The binder covers an acidic stretch of loops and helices near the C-terminus of its target, a DUF4327 domain-containing protein from Desertifilum. Aromatic and other hydrophobic side chains lie among the charges. The binder is an antibody Fv, whose residues are marked HC (heavy chain) or LC (light chain) and numbered sequentially along each chain; unmarked residues belong to the target. All structures here are computer models, and the binding outcomes are predicted from them rather than measured.

Target sequence: MSQQVIHPMVKLQRQVQSLVDSKAIKPNDSIWKIALLYGDDWPRWKQELLAYEFTMQDPVGDLLAVEAWDDE

Starting design, the first reference: VH: EVQLQQSGAELVKPGASVKLSCTASGFTSKFLVMHWVKQRPEQGLEWIGRIRAVTGIARYDPKFQGKATITADTSSNSAYLQVSSLTSEDTAVYYCARRQPGTPGLAYWGQGTSVTVSS VL: DIQMTQTTSSLSASLGDRVTISCRASQDVFNELNWYQQKPDGTVKLLIYYASSLHSGVPSRFSGSGSGTDYSLTISNLEQEDVATYFCQQDYDIILTFGGGTKLEIK

Predicted starting complex, target first:
Amino acid sequence: MSQQVIHPMVKLQRQVQSLVDSKAIKPNDSIWKIALLYGDDWPRWKQELLAYEFTMQDPVGDLLAVEAWDDE
Amino acid sequence: EVQLQQSGAELVKPGASVKLSCTASGFTSKFLVMHWVKQRPEQGLEWIGRIRAVTGIARYDPKFQGKATITADTSSNSAYLQVSSLTSEDTAVYYCARRQPGTPGLAYWGQGTSVTVSS
Amino acid sequence: DIQMTQTTSSLSASLGDRVTISCRASQDVFNELNWYQQKPDGTVKLLIYYASSLHSGVPSRFSGSGSGTDYSLTISNLEQEDVATYFCQQDYDIILTFGGGTKLEIK
Repeated sequence: MSQQVIHPMVKLQRQVQSLVDSKAIKPNDSIWKIALLYGDDWPRWKQELLAYEFTMQDPVGDLLAVEAWDDE
Repeated sequence: EVQLQQSGAELVKPGASVKLSCTASGFTSKFLVMHWVKQRPEQGLEWIGRIRAVTGIARYDPKFQGKATITADTSSNSAYLQVSSLTSEDTAVYYCARRQPGTPGLAYWGQGTSVTVSS
Repeated sequence: DIQMTQTTSSLSASLGDRVTISCRASQDVFNELNWYQQKPDGTVKLLIYYASSLHSGVPSRFSGSGSGTDYSLTISNLEQEDVATYFCQQDYDIILTFGGGTKLEIK
């Protein structure tokens, strides 16, 4: 019986989408705006984002627009 | 290694459109972000825009909004630049360029495509 | 747009010289500043990223420095193969902009 594992980037997207839905951030805001969300985990998340060719200046909306992460 | 191969030189008439291609090989992924850069004869480099292939979302320098259209095809690891309503000011070499994943800066550049708009 | 200014459009130097190329941003770019070399045949290479980080495979005689609005590229022990045009480029904004370039010649 396998455990359902959510892709880390899907987890990130859900958290960021919740912030947009609550109007805490806007789709035009840069990815820097979510840095405080992850505290001590931010360096790892920053490295993941860079590996997917995001920069910290990219709009949050660009992250939210990705529909599938697993097919590398 | 990573290579960006661009389509061949174009000689075109004013008022026409041209579509240039750039194909990535070596290390590629659907998360590719391809940038396009213009260089007029004896001039500097101008960033046109970029596209994230997996989303199909392009972003442009406002100077090129409506002039340039960037598209991508993830199945062929290719991106395209269409330049419309050509004038002599569009005569240039057009480069595609890409970052090395995990590192800032445009580490990989195509060889450039020369576009000449006849006067 | 963030404007990038390279006030020196061309310079001449001798083999073995140390040369410095300046770049000024219209606002703080927080070290999100890259340097490129364009050879006469049009080939473009990344030299420096994040103001001072040397890109893989670039000779150590190239170095970058600066902060805020003022940045420099230094080439020590100039070699014939360094004949090229050098561009700075800010990477702070989503809209990327380049300096006008500095053409380096060997006299």

## Candidate 1: HC R52K and HC R98N

HC R52, in CDR-H2, hydrogen-bonds to the backbone of Y52 and E53, packs against F54 and forms a salt bridge with D58. HC R98, in CDR-H3, pairs with E53. Replacing both greatly reduces predicted binding, and the model cannot place the antibody reliably. Lysine keeps the charge but lacks arginine's flat, multi-donor head, while asparagine loses the charge altogether. Either could be responsible.

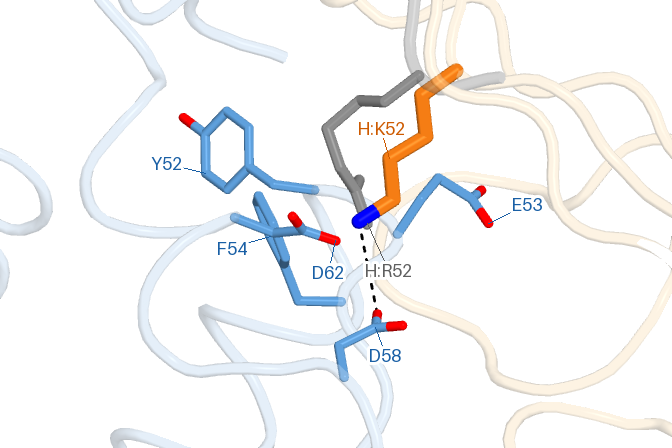
HC R52K near target Y52, E53, F54, D58 and D62, with the old side chain gray, the new one orange and the target blue. Dashes in these pictures mark polar contacts in a single prediction; a bond that most other predictions lack is treated as absent in the text.

## Candidate 2: HC L32F and LC Y92I

HC L32, in CDR-H1, only grazes E53, and LC Y92, in CDR-L3, only grazes Q57. Predicted affinity increases, and this candidate becomes the reference. HC F32 remains marginal, LC I92 brushes W32 and Q57, and HC K30 loses its hydrogen bond to the A68 backbone. These contacts do not explain the gain.

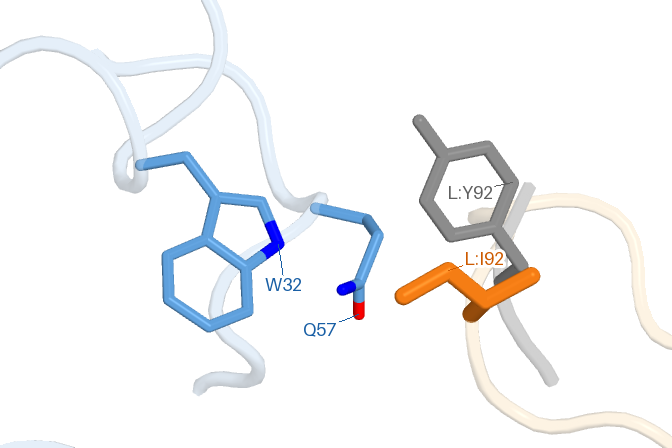
LC Y92I with target W32 and Q57.

## Candidate 3: HC F32A and LC D93N

HC F32 lightly touches E53, as LC D93 does Q57. The pair of edits is expected to hurt. Both new residues stay peripheral, but HC V54 loses its packing on V66, and HC R59 its packing on P59. A bulky residue at HC 32 may support neighboring loops, though the LC edit could also contribute.

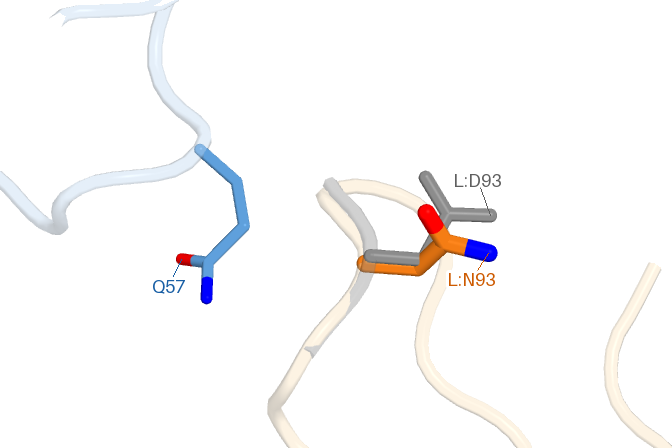
LC D93N beside target Q57.

## Candidate 4: HC S29Y and HC R52Y

HC S29 skims D71, while HC R52 engages Y52, E53, F54 and D58. With tyrosine at both positions, the candidate scores far below the reference and has no dependable pose. Tyrosine cannot form the D58 salt bridge. Together with candidate 1, this suggests a need for arginine at HC 52, although neither changes it alone.

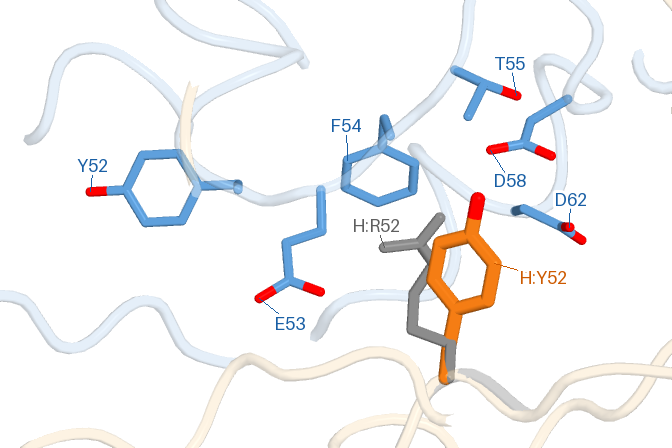
HC R52Y among target Y52, E53, F54, T55, D58 and D62.

## Candidate 5: HC F31N and HC P101D

HC F31, in CDR-H1, rests against Y52, W69 and D71; HC P101, in CDR-H3, against A51 and E53. Predicted affinity decreases sharply, and no trustworthy complex emerges. Asparagine probably covers the aromatic patch poorly, and aspartate may be repelled by E53.

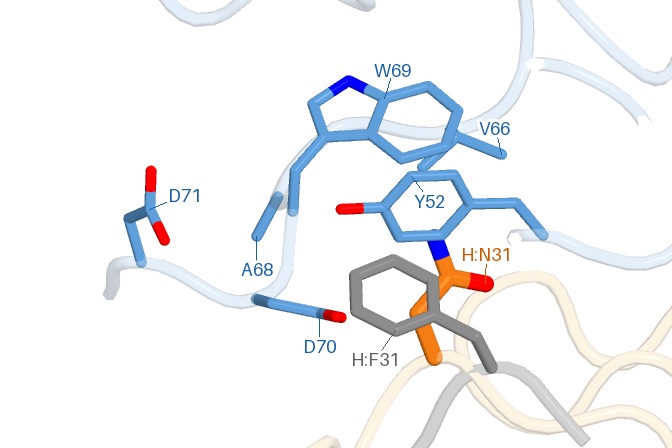
HC F31N near target Y52, W69 and D71.

## Candidate 6: HC P101N and LC D91S

HC P101 packs on A51 and E53, and LC D91 makes a glancing contact with Q57. Predicted binding is essentially unchanged, so the reference stays. HC N101 packs on A51 and hydrogen-bonds to its backbone, perhaps offsetting the lost E53 contact, while LC S91 stays peripheral. Proline appears dispensable here when a neutral polar residue replaces it.

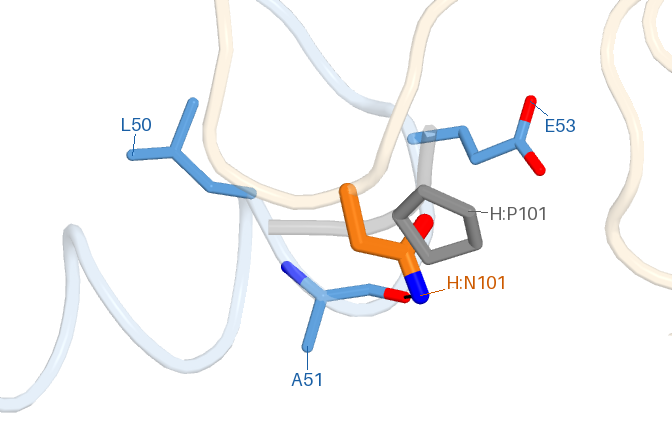
HC P101N with target L50, A51 and E53.

## Candidate 7: HC F31Y and HC R50S

HC F31 packs on Y52, W69 and D71, and HC R50, in CDR-H2, forms salt bridges with D58 and D62. This candidate scores below the reference. HC Y31 keeps the aromatic packing and adds hydrogen bonds to the backbone of A68 and D70. HC S50 makes no lasting contact, however, and HC P101 slips off E53. The missing salt bridges are the likeliest cost, leaving tyrosine's own effect uncertain.

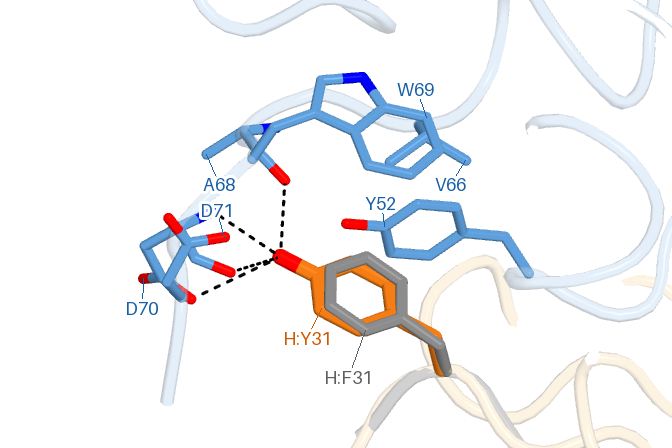
HC F31Y near target Y52, A68, W69 and D70.

## Candidate 8: LC D91N and LC I94F

In CDR-L3, LC D91 grazes Q57 and LC I94 packs on P59. These edits are expected to help, and both carry forward into the new reference. LC N91 remains marginal, LC F94 packs on P59, and LC E32, in CDR-L1, gains a hydrogen bond to Q57. Aromatic rings often stack well on proline, and shedding a negative charge may suit this acidic surface. The two effects cannot be separated.

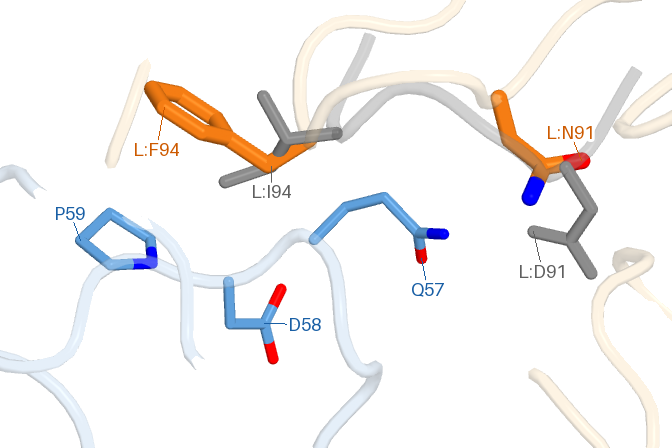
LC I94F and LC D91N with target Q57, D58 and P59.

## Candidate 9: HC F31D and HC R50G

HC F31 now packs on Y52 and W69, and HC R50 still bridges D58 and D62. Predicted binding is severely reduced, with no settled pose. The edits remove an aromatic ring and a positive charge while adding an acid near the target's acidic tail, all plausible penalties.

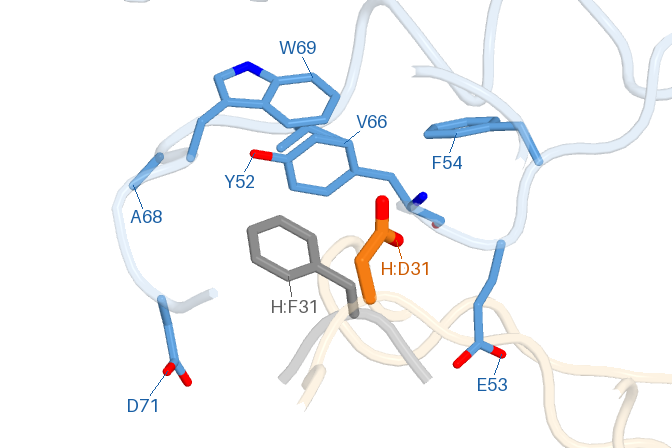
HC F31D, laid onto the reference pose, near target Y52, W69 and D71.

## Candidate 10: HC F31H and LC I92F

HC F31 lies against Y52 and W69, while LC I92 just reaches Q57. The result scores far below the reference. Yet HC H31 retains the packing and hydrogen-bonds to the backbone of A68 and W69, and the LC F92 backbone bonds to Q57. HC S29 gains a hydrogen bond to D71, and HC V33 and HC R98 pack on E53. The LC E32 bond to Q57 disappears, but the contacts hardly explain so large a drop.

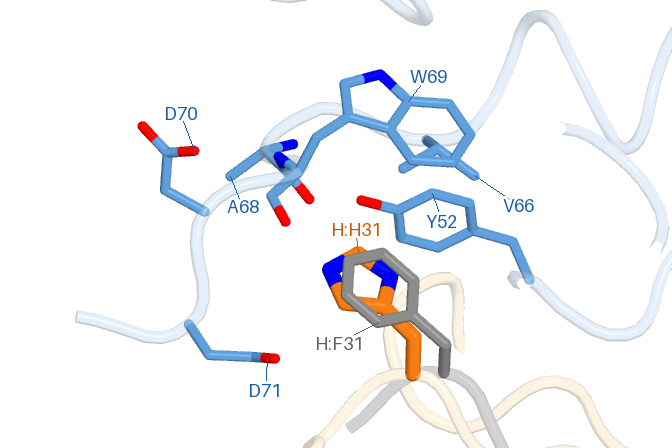
HC F31H near target Y52, A68, W69 and D71.

## Candidate 11: HC F31H and LC D93E

The same HC edit, replacing the ring on Y52 and W69, accompanies an edit at LC D93, which skims Q57. Predicted affinity decreases. HC H31 packs on both aromatics and bonds to the W69 backbone, while LC E93 remains marginal. Again HC V33 and HC R98 pack on E53, and LC E32 releases Q57. Both histidine candidates fall short, suggesting that this more polar ring suits the patch less well than phenylalanine.

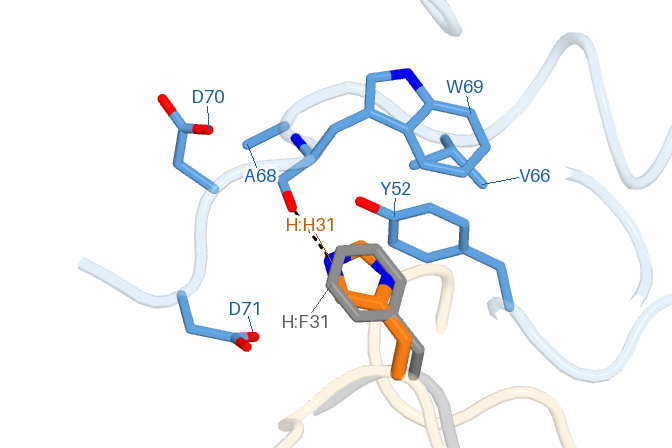
HC F31H with target Y52, V66 and W69.

## Candidate 12: HC Q100R and LC N91D

HC Q100, in CDR-H3, has no persistent target contact, and LC N91 brushes Q57. Predicted binding is reduced. HC R100 finds no partner either. The restored LC D91 bonds to Q57 through its backbone, and HC G102 gains a backbone-to-backbone bond with L50, but LC E32 loses Q57. The returning negative charge may be unfavorable, although the arginine could share the blame.

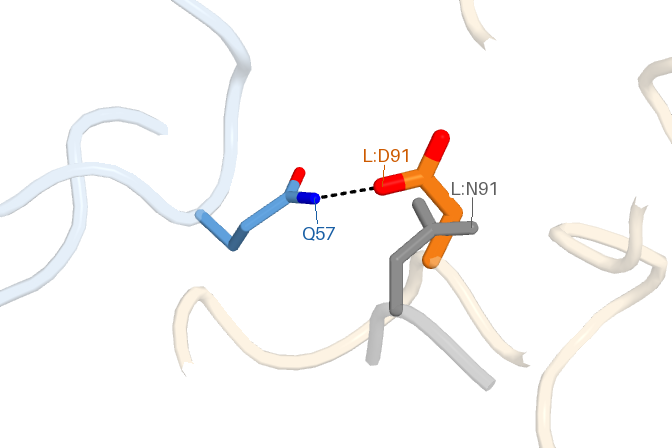
LC N91D beside target Q57.

## Candidate 13: HC Q100R and LC I95P

Neither HC Q100 nor LC I95 touches the target consistently. Changing them is expected to hurt badly. Their replacements make no stable contact either. HC V33 gains packing on E53, HC P101 on A51, and HC G102 bonds to L50, while the LC E32 bond to Q57 is lost. The drop exceeds that of candidate 12, which shares the arginine, so proline may be distorting CDR-L3 next to LC F94.

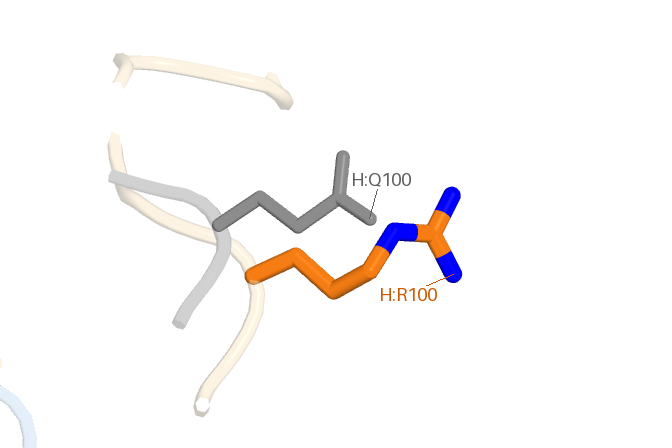
HC Q100R, with no target residue near enough to draw.

## Candidate 14: HC V33Y and HC T55Y

The backbone of HC V33, in CDR-H1, hydrogen-bonds to E53, and HC T55, in CDR-H2, packs on A65 and V66. Predicted affinity falls steeply, and the model finds no convincing arrangement. One or both tyrosines may be too large for these close-fitting positions.

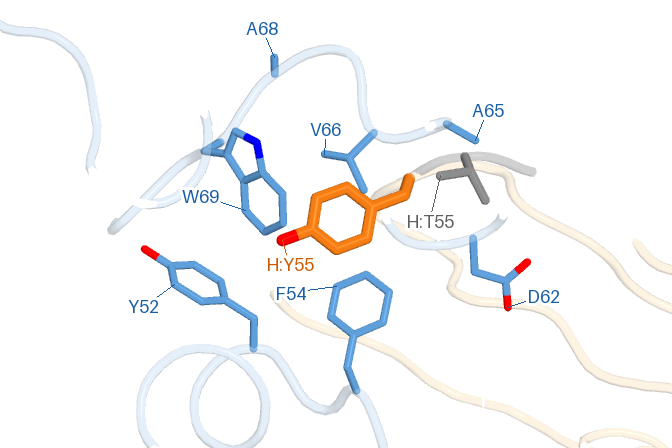
HC T55Y near target D62, A65, V66 and W69.

## Candidate 15: HC R99Y and LC F94P

HC R99, in CDR-H3, packs on T55, and LC F94 on P59. The candidate scores below the reference. HC Y99 keeps its packing and hydrogen-bonds to T55 and Q57, while LC P94 touches S30 and P59. HC G102 bonds to L50, HC P104 packs on L50 and LC F30 on W32, but LC E32 loses Q57. Giving up a positive charge or the ring over P59 may outweigh these additions.

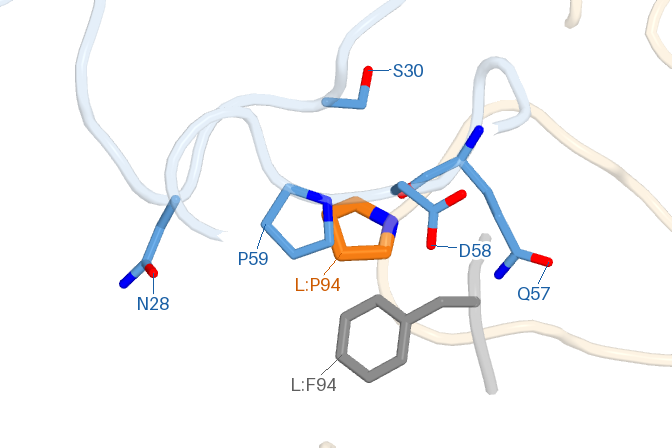
LC F94P near target S30, Q57 and P59.

## What the target wants

Candidate 8 is the best design overall, carrying HC L32F, LC D91N, LC Y92I and LC I94F. Its predicted binding is greatly improved over the start, with moderate confidence in the modeled interface.

Final design: VH: EVQLQQSGAELVKPGASVKLSCTASGFTSKFFVMHWVKQRPEQGLEWIGRIRAVTGIARYDPKFQGKATITADTSSNSAYLQVSSLTSEDTAVYYCARRQPGTPGLAYWGQGTSVTVSS VL: DIQMTQTTSSLSASLGDRVTISCRASQDVFNELNWYQQKPDGTVKLLIYYASSLHSGVPSRFSGSGSGTDYSLTISNLEQEDVATYFCQQNIDFILTFGGGTKLEIK

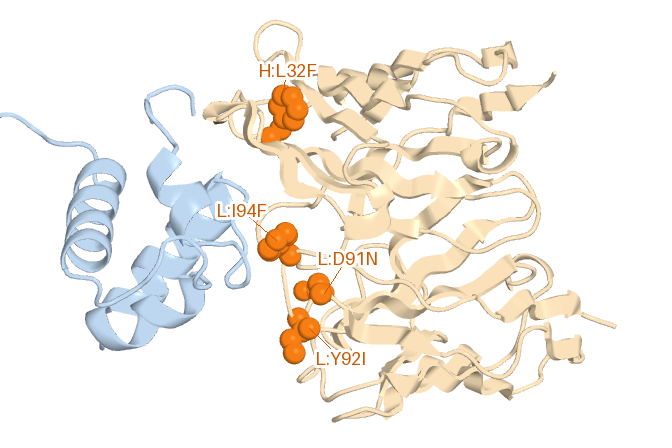
The final complex, with the target pale blue, the binder pale orange and side chains that differ from the start as orange spheres.

The predictions favor positive charges placed directly against the target's acids: HC R50 on D58 and D62, HC R52 on D58, HC R59 on D62, HC R98 on E53 and HC K30 on D70. They also favor phenylalanine at HC 31 against Y52 and W69, and at LC 94 against P59. Compact residues fit at HC 33, whose backbone binds E53, and at HC 54 and HC 55, against the A65 and V66 patch. HC R99 covers T55. At the margins, the best design has a bulky HC 32, a neutral LC 91 and isoleucine at LC 92, with LC E32 bonding to Q57.

Because every edit comes paired, these preferences are inferences. They argue against replacing the contacting arginines, putting acids at HC 31 or HC 101, using histidine or asparagine at HC 31, crowding HC 33 and HC 55, or introducing proline at LC 94 or LC 95. Extra contacts alone are a poor guide, since several candidates gain hydrogen bonds and still lose predicted affinity.